Side-chain preferences of a minibinder against a DUF3081 domain-containing protein

An arginine on a target helix was the most distinctive residue of the site, offering both a positive charge for salt bridges and a long flank for nonpolar packing. It bordered a largely hydrophobic surface of the target, a DUF3081 domain-containing protein from Alteromonadales. All structures and outcomes described here were predicted by computation, and none was measured in an experiment.

Target sequence: MKNELDSKFVLQVFDKIRNNGEHVDEKYRLEGVLAFTDFDGYTLYMQDALVSMQFGFHNQYRFDYQKSEDFEAFEKKLKYIDTHY

Starting minibinder, 72 residues: QSAFDYSDENATLEDYRQQFLDYVRRQVGSPALERLVERFLRIVAGLSPDEQRVMARFFGWALEDLVEALKQ

The two are predicted to dock like this:
């Protein structure tokens, strides 16, 4: 399993998007990933055109995607951000 | 870049409370934002310490954005 989506990784990537990304419509965009928080729901979101990831209370993750290839491409973007920023 | 220190793996909710309230008071002095900080702390008080630290980071990011918006 080449995926390392744990809370530490997710928070590091979000932080890097927030610090290095473009601030657009109350969200941050970097390397094709849009990142924002839902203040009322206490939820962190990271998404691209095909995959949406939510992370919230009780360290719970939710992913919305159709194909495993889409999810894998999304993960590569997150890993790229983590290693190059 | 961050107004808050998230690096202490032993940080408690009281540590975050102090950081959040100090920040709000120094930057804008908003009673509404102070109430928002207190509400957050009550909401997450029942979570485990690890969960509390995660949620504090989410909240800290949101709070920074709110404060910066009020200063504009």
């Amino acid at each position: 399993m080449k995926n390392e989506l744990d809370s530490k990784f997710v928070l590091q990537v979000f932080d890097k998007i927030r610090n290095n990304g473009e601030h657009v419509d109350e969200k941050y965009r970097l390397e094709g990933v849009l990142a924002f928080t839902d203040f009322d729901g206490y939820t962190l979101y990271m998404q691209d055109a095909l995959v949406s990831m939510q992370f919230g209370f009780h360290n719970q993750y939710r992913f919305d995607y159709q194909k495993s290839e889409d999810f894998e491409a999304f993960e590569k973007k997150l890993k790229y951000i983590d290693t190059h920023y | 870049q961050s107004a808050f220190d998230y690096s202490d793996e032993n940080a408690t909710l009281e540590d975050y409370r102090q950081q959040f309230l100090d920040y709000v008071r120094r930057q804008v002095g908003s009673p509404a934002l102070e109430r928002l900080v207190e509400r957050f702390l009550r909401i997450v008080a029942g979570l485990s310490p690890d969960e509390q630290r995660v949620m504090a980071r989410f909240f800290g990011w949101a709070l920074e954005d709110l404060v910066e918006a009020l200063k504009q």

In the starting model, this arginine, R18, met W61, E64 and D65 on helix 3 of the binder. The same helix lay across target L11, L44 and F55, while helix 2 and the following loop reached target Y42 and F57. Each mutant was made from the running best, initially the starting design, and compared with it. All mutations were in the binder.

1. R57Q with W61F ranked worse than the starting design. In helix 3, R57 had rested against target L11, while W61 had covered target L11, F14, D15 and R18 and made a backbone hydrogen bond to R18. The mutant could not be placed reliably on the target, and the effects of the two mutations could not be separated.

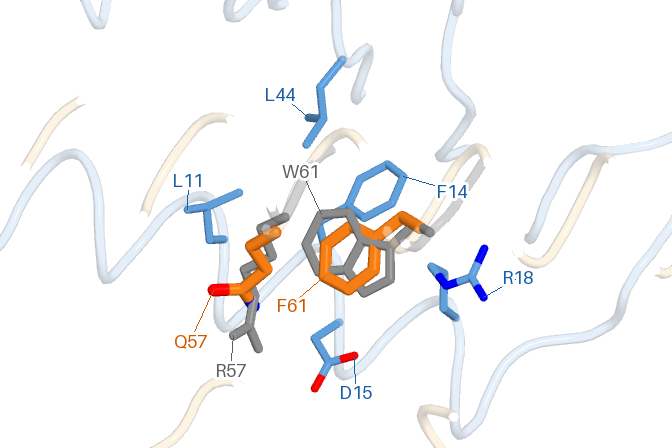
R57Q and W61F near target L11, F14, D15 and R18, with old side chains in gray, new ones in orange and target residues in blue. Only one of the repeated predictions is pictured each time, with dashes for its possible hydrogen bonds; a bond that most other predictions lack is treated as absent in the text.

2. L36K also ranked worse. L36, in helix 2, had made no consistent contact with the target, and the lysine variant had no dependable pose, so the contacts did not explain the result. A charge here may have disturbed the binder's own packing.

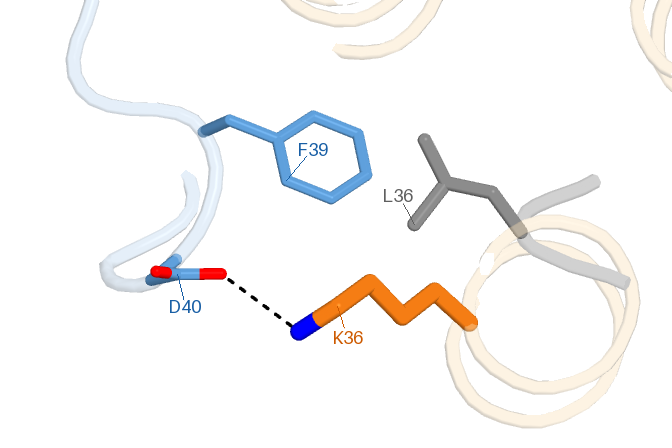
L36K near target F39 and D40.

3. F58R gave a worse-ranking design. The phenylalanine in helix 3 had sat against target L11, L44 and F55. No clear binding mode emerged with arginine, probably because this nonpolar patch offered nothing to compensate a buried charge.

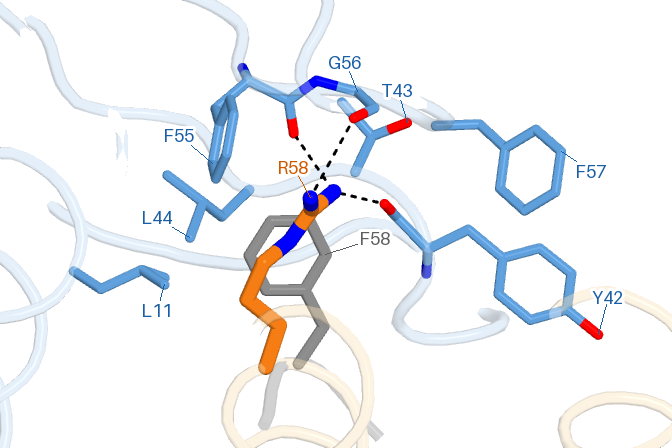
F58R with target L11, Y42, L44 and F55.

4. With E64Y, the design ranked worse. The glutamate in helix 3 had formed a salt bridge with target R18, and the mutant's placement was uncertain. Tyrosine can stack against arginine, but here it apparently could not substitute for the negative charge.

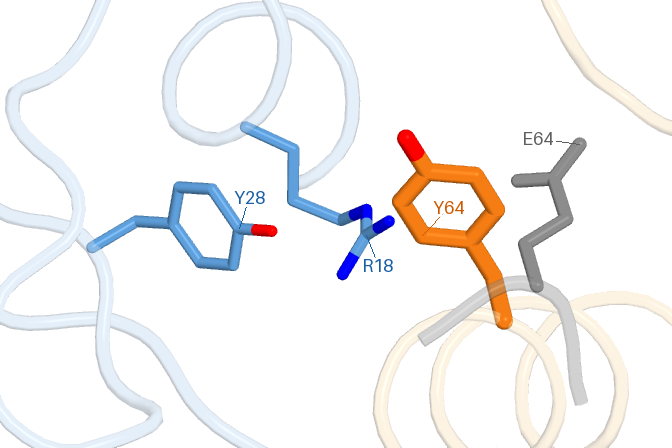
E64Y beside target R18 and Y28.

5. F58I ranked far better and became the running best. Isoleucine kept the contacts with target L44 and F55, gave up L11 and reached Y42 and T43, while binder M55 gained a contact with target G56. The compact, branched side chain probably let helix 3 settle against the target's strands more closely than the ring had allowed.

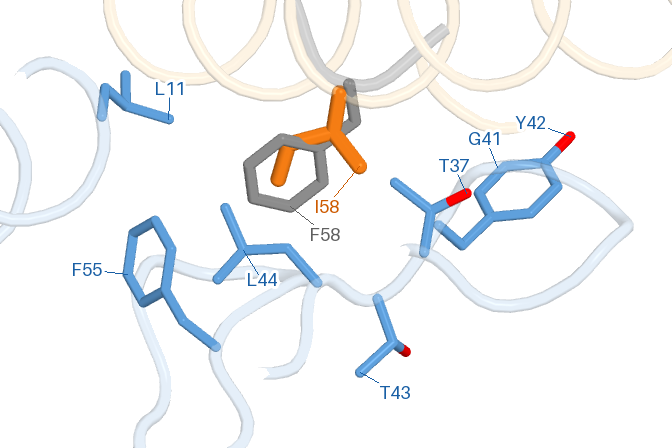
F58I among target L11, Y42, T43, L44 and F55.

6. L47K, made on the design carrying F58I, ranked far worse. From the loop between helices 2 and 3, L47 had leaned on target F57. The lysine variant had no reliable pose, which suggested that this ring was better served by a nonpolar neighbour.

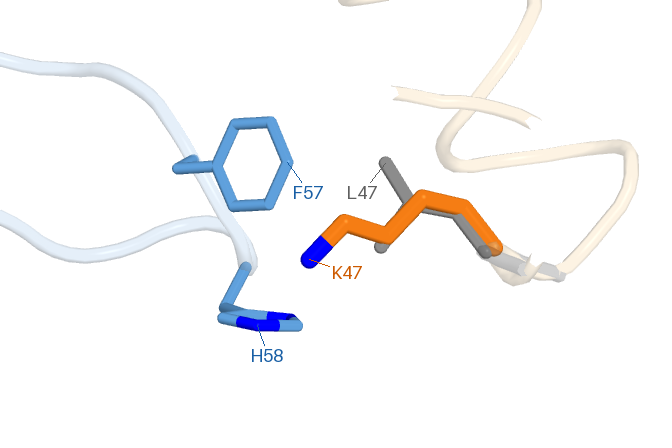
L47K near target F57 and H58, with the variant laid onto the earlier design's pose.

7. W61V ranked far worse than the running best. Tryptophan had spanned L11, F14, D15 and R18 along the target helix, and with valine the complex was poorly defined. Valine was probably too small to cover that surface, and it is also a poor helix former.

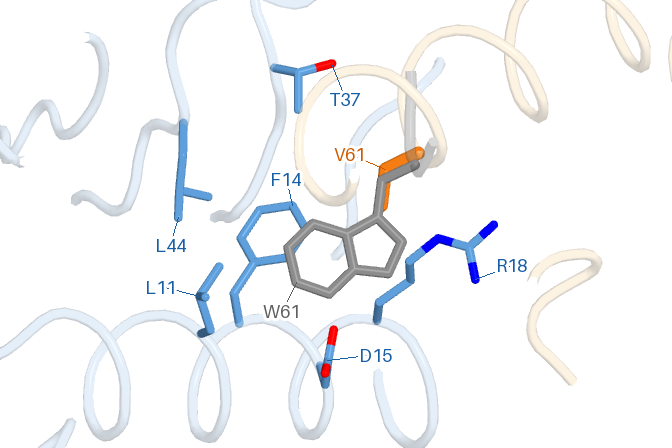
W61V facing target L11, F14, D15 and R18.

8. Together, E51F and F59L ranked far worse. In helix 3, E51 had only grazed target H58 and N59, whereas the new phenylalanine lay against target F55, F57 and N59. Binder position 59 exchanged a hydrogen bond between its backbone and that of target G41 for packing against target F39, and binder I43 lost target Y42. The added nonpolar contacts apparently did not repay these losses, although neither mutation could be blamed alone.

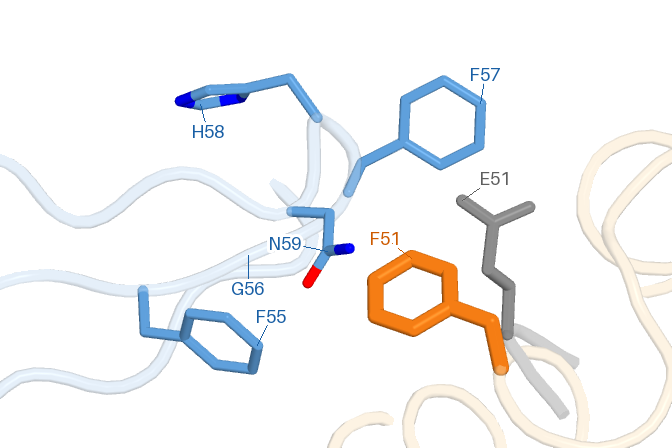
E51F beside target F55, F57, H58 and N59.

9. The combination of F59G and D65N ranked far worse. F59 had made the main-chain bond to target G41, and D65 had formed a salt bridge with target R18 and a hydrogen bond to target Y28. The mutant had no trustworthy pose. Glycine may have loosened helix 3, and asparagine removed a charge, so either could have contributed.

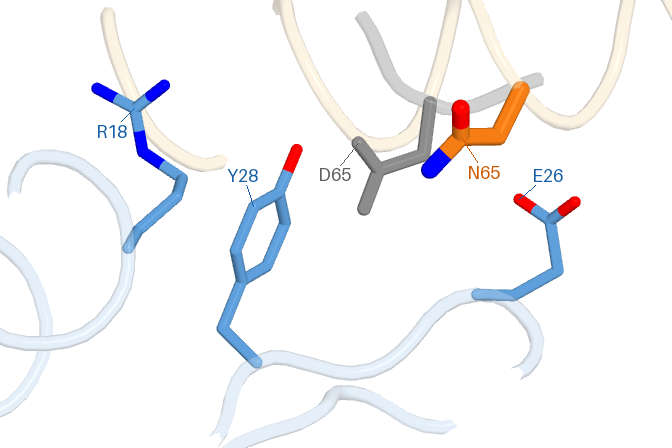
D65N near target R18, E26 and Y28.

10. I58H with W61I produced a design that ranked far worse. I58 had fitted against target Y42, T43, L44 and F55, and W61 against the target helix. The new contacts could not be established, but a more polar residue at 58 and a smaller one at 61 plausibly eroded the hydrophobic face of helix 3.

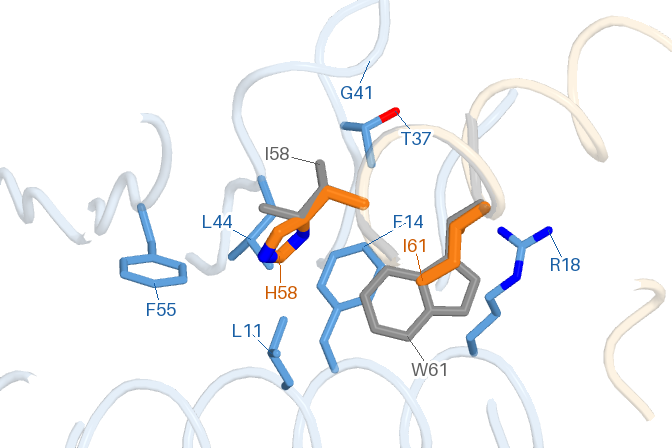
I58H and W61I near target L11, F14, L44 and F55, with the variant laid onto the earlier design's pose.

11. M55L and W61I likewise ranked far worse. M55, in helix 3, had touched target Y42, G56 and F57, and the mutant found no well-defined position. Losing the ring at 61 might have been enough, as with valine, so the effect of leucine at 55 remained unknown.

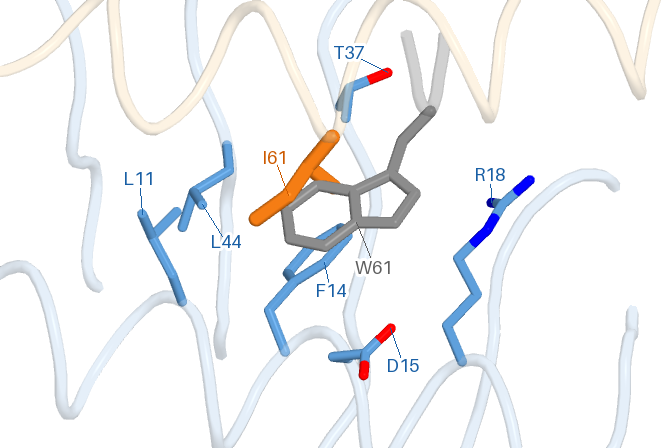
W61I near target L11, F14, D15 and R18, superimposed on the earlier design's pose.

12. W61F ranked about the same as the running best and was not carried forward. Phenylalanine retained target F14, D15 and R18 and traded L11 for L44. Elsewhere, binder E9 gained a salt bridge with target K8, and binder E51 a hydrogen bond to target H58. A smaller aromatic ring thus seemed sufficient. This cast suspicion on R57Q in mutant 1, although that mutant had also still carried F58.

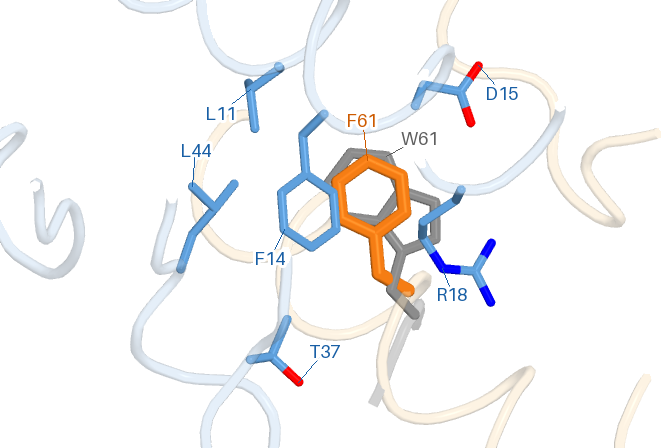
W61F among target L11, F14, D15, R18 and L44.

13. With I58L and W61E, the ranking was far worse. The old residues had covered the target's strands and helix respectively, and the mutant could not be positioned with confidence. Glutamate would have put a negative charge near target D15 and the nonpolar L11 and F14, a likely penalty that left the tolerance for leucine at 58 unresolved.

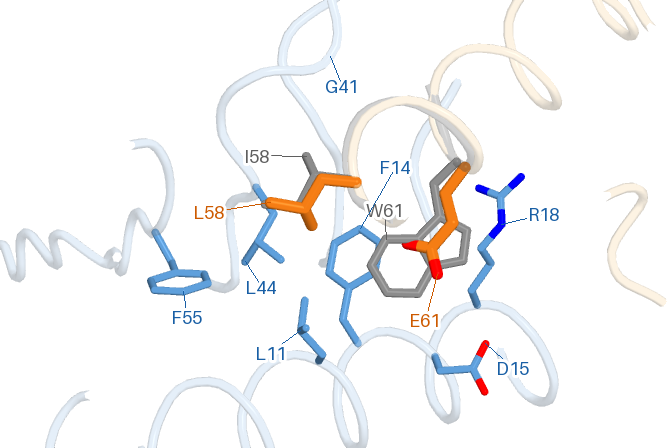
I58L and W61E near target L11, D15, L44 and F55, superimposed on the earlier design's pose.

14. I43T paired with F59P ranked far worse. I43, in helix 2, had contacted target Y42 and F57, and the backbone of F59 had bonded to target G41. No reliable complex was predicted. Proline lacks an amide hydrogen and may have distorted helix 3, while threonine offered less nonpolar surface to the target's rings.

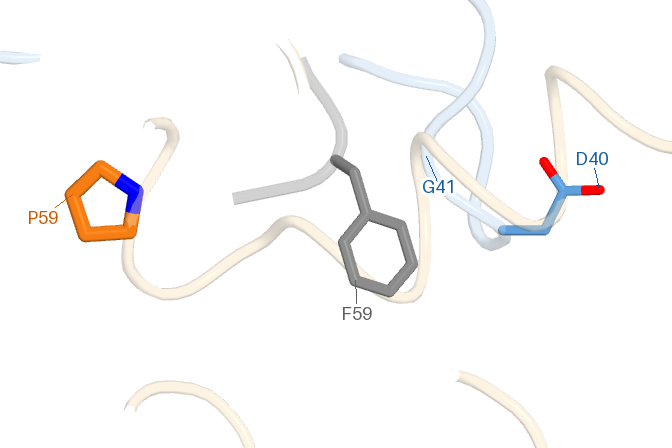
F59P beside target D40 and G41, with the variant laid onto the earlier design's pose.

15. E51T made the design rank far worse. The glutamate had only brushed target H58 and N59, but threonine touched and hydrogen-bonded to target D15 in a shifted pose, and binder M55 lost target G56. Glutamate may therefore have helped to align helix 3 more than its light contacts implied.

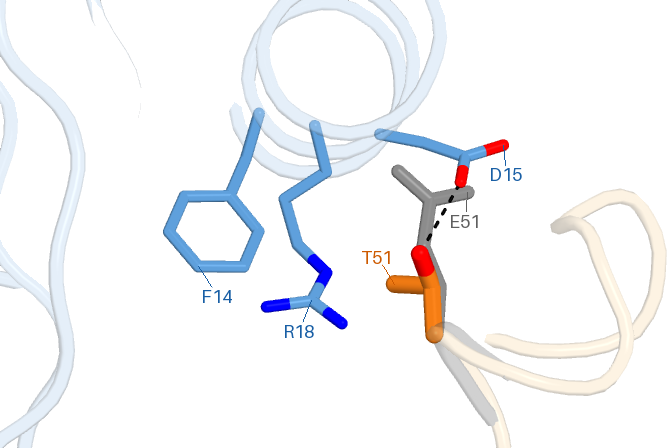
E51T near target F14, D15 and R18, with the old binder laid onto the new pose.

16. D65N on its own ranked far worse. Aspartate had engaged target R18 and Y28, and its replacement left the binding mode uncertain. Because asparagine is similar in size and can still form hydrogen bonds, the missing charge was the likeliest cause. This mutation could also have accounted for the outcome of mutant 9.

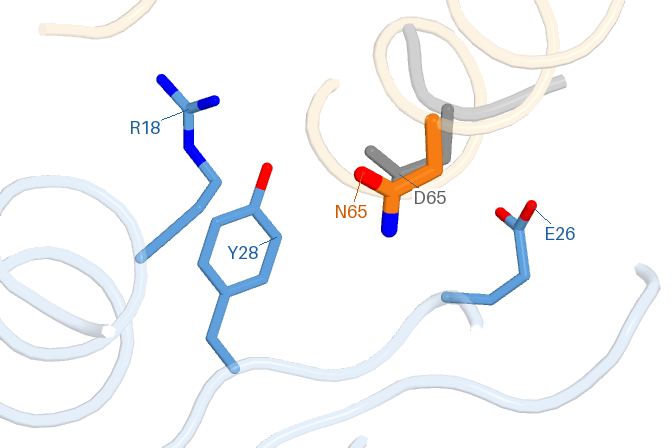
D65N with target R18, E26 and Y28.

17. L41V with L66Q ranked better, and both joined F58I in the running best. Neither residue at position 41, in helix 2, made lasting contact with the target. In helix 3, L66 had scarcely reached target F39, whereas glutamine lay against it and hydrogen-bonded to its backbone. Binder M55 meanwhile lost its contact with target G56. The new hydrogen bond was a plausible source of the gain, but an indirect effect of L41V could not be excluded.

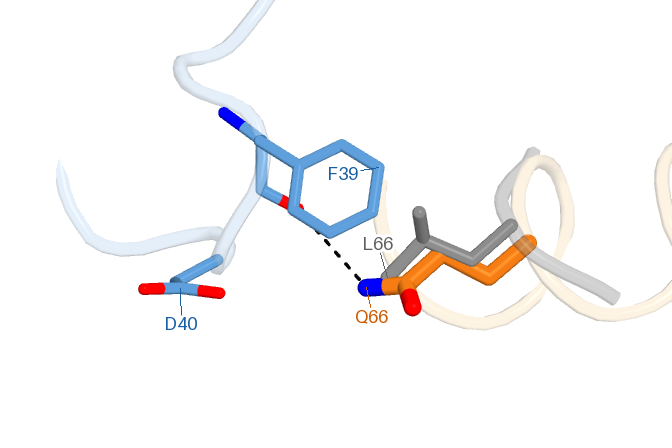
L66Q beside target F39 and D40.

18. R39Q with I58F ranked far worse than this new running best. In helix 2, R39 had formed a salt bridge with target D40, while glutamine only skimmed target Y42. The restored phenylalanine kept target L44 and F55 but exchanged G41, Y42 and T43 for L11. Binder V54 lost target L11, and binder W61 gained target L44. The result agreed with the earlier preference for isoleucine, although the broken salt bridge may also have mattered.

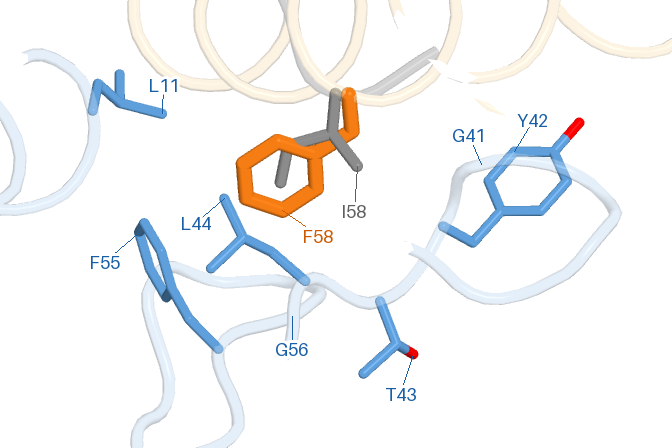
I58F among target L11, G41, Y42, T43, L44 and F55.

The best design overall was mutant 17, which carried L41V, F58I and L66Q. It ranked far better than the starting design, and its interface was predicted with confidence.

Final sequence: QSAFDYSDENATLEDYRQQFLDYVRRQVGSPALERLVERFVRIVAGLSPDEQRVMARIFGWALEDQVEALKQ

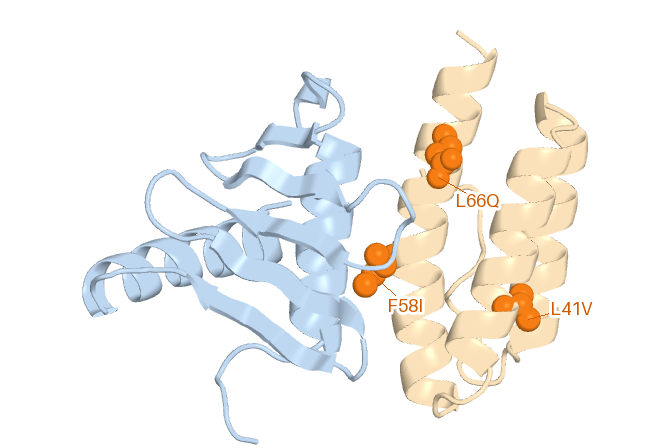
The whole final complex, with the target in pale blue, the binder in pale orange and the side chains that differ from the start as orange spheres.

The predictions favored a binder whose helix 3 presented a nonpolar centre with polar residues at its edges. Position 58 was best served by isoleucine, against target Y42, T43, L44 and F55. Position 61 called for an aromatic ring, either tryptophan or phenylalanine, against the target helix. Acidic residues were preferred at 64 and 65, opposite target R18, as were glutamate at 51, near target H58, and leucine at 47, on target F57. Glutamine at 66, bonded to the backbone of target F39, was favored in combination with valine at 41. Binder F40, I43, V54, M55 and R57 completed the modelled packing, with R39 paired to target D40 and the backbone of F59 to target G41, although none of these was varied alone.

The predictions disfavored phenylalanine or arginine at 58, small aliphatic residues at 61, lysine at 36 or 47, threonine at 51, and removal of a negative charge facing target R18. Glycine or proline within helix 3 also appeared best avoided, though each was tried only alongside another mutation.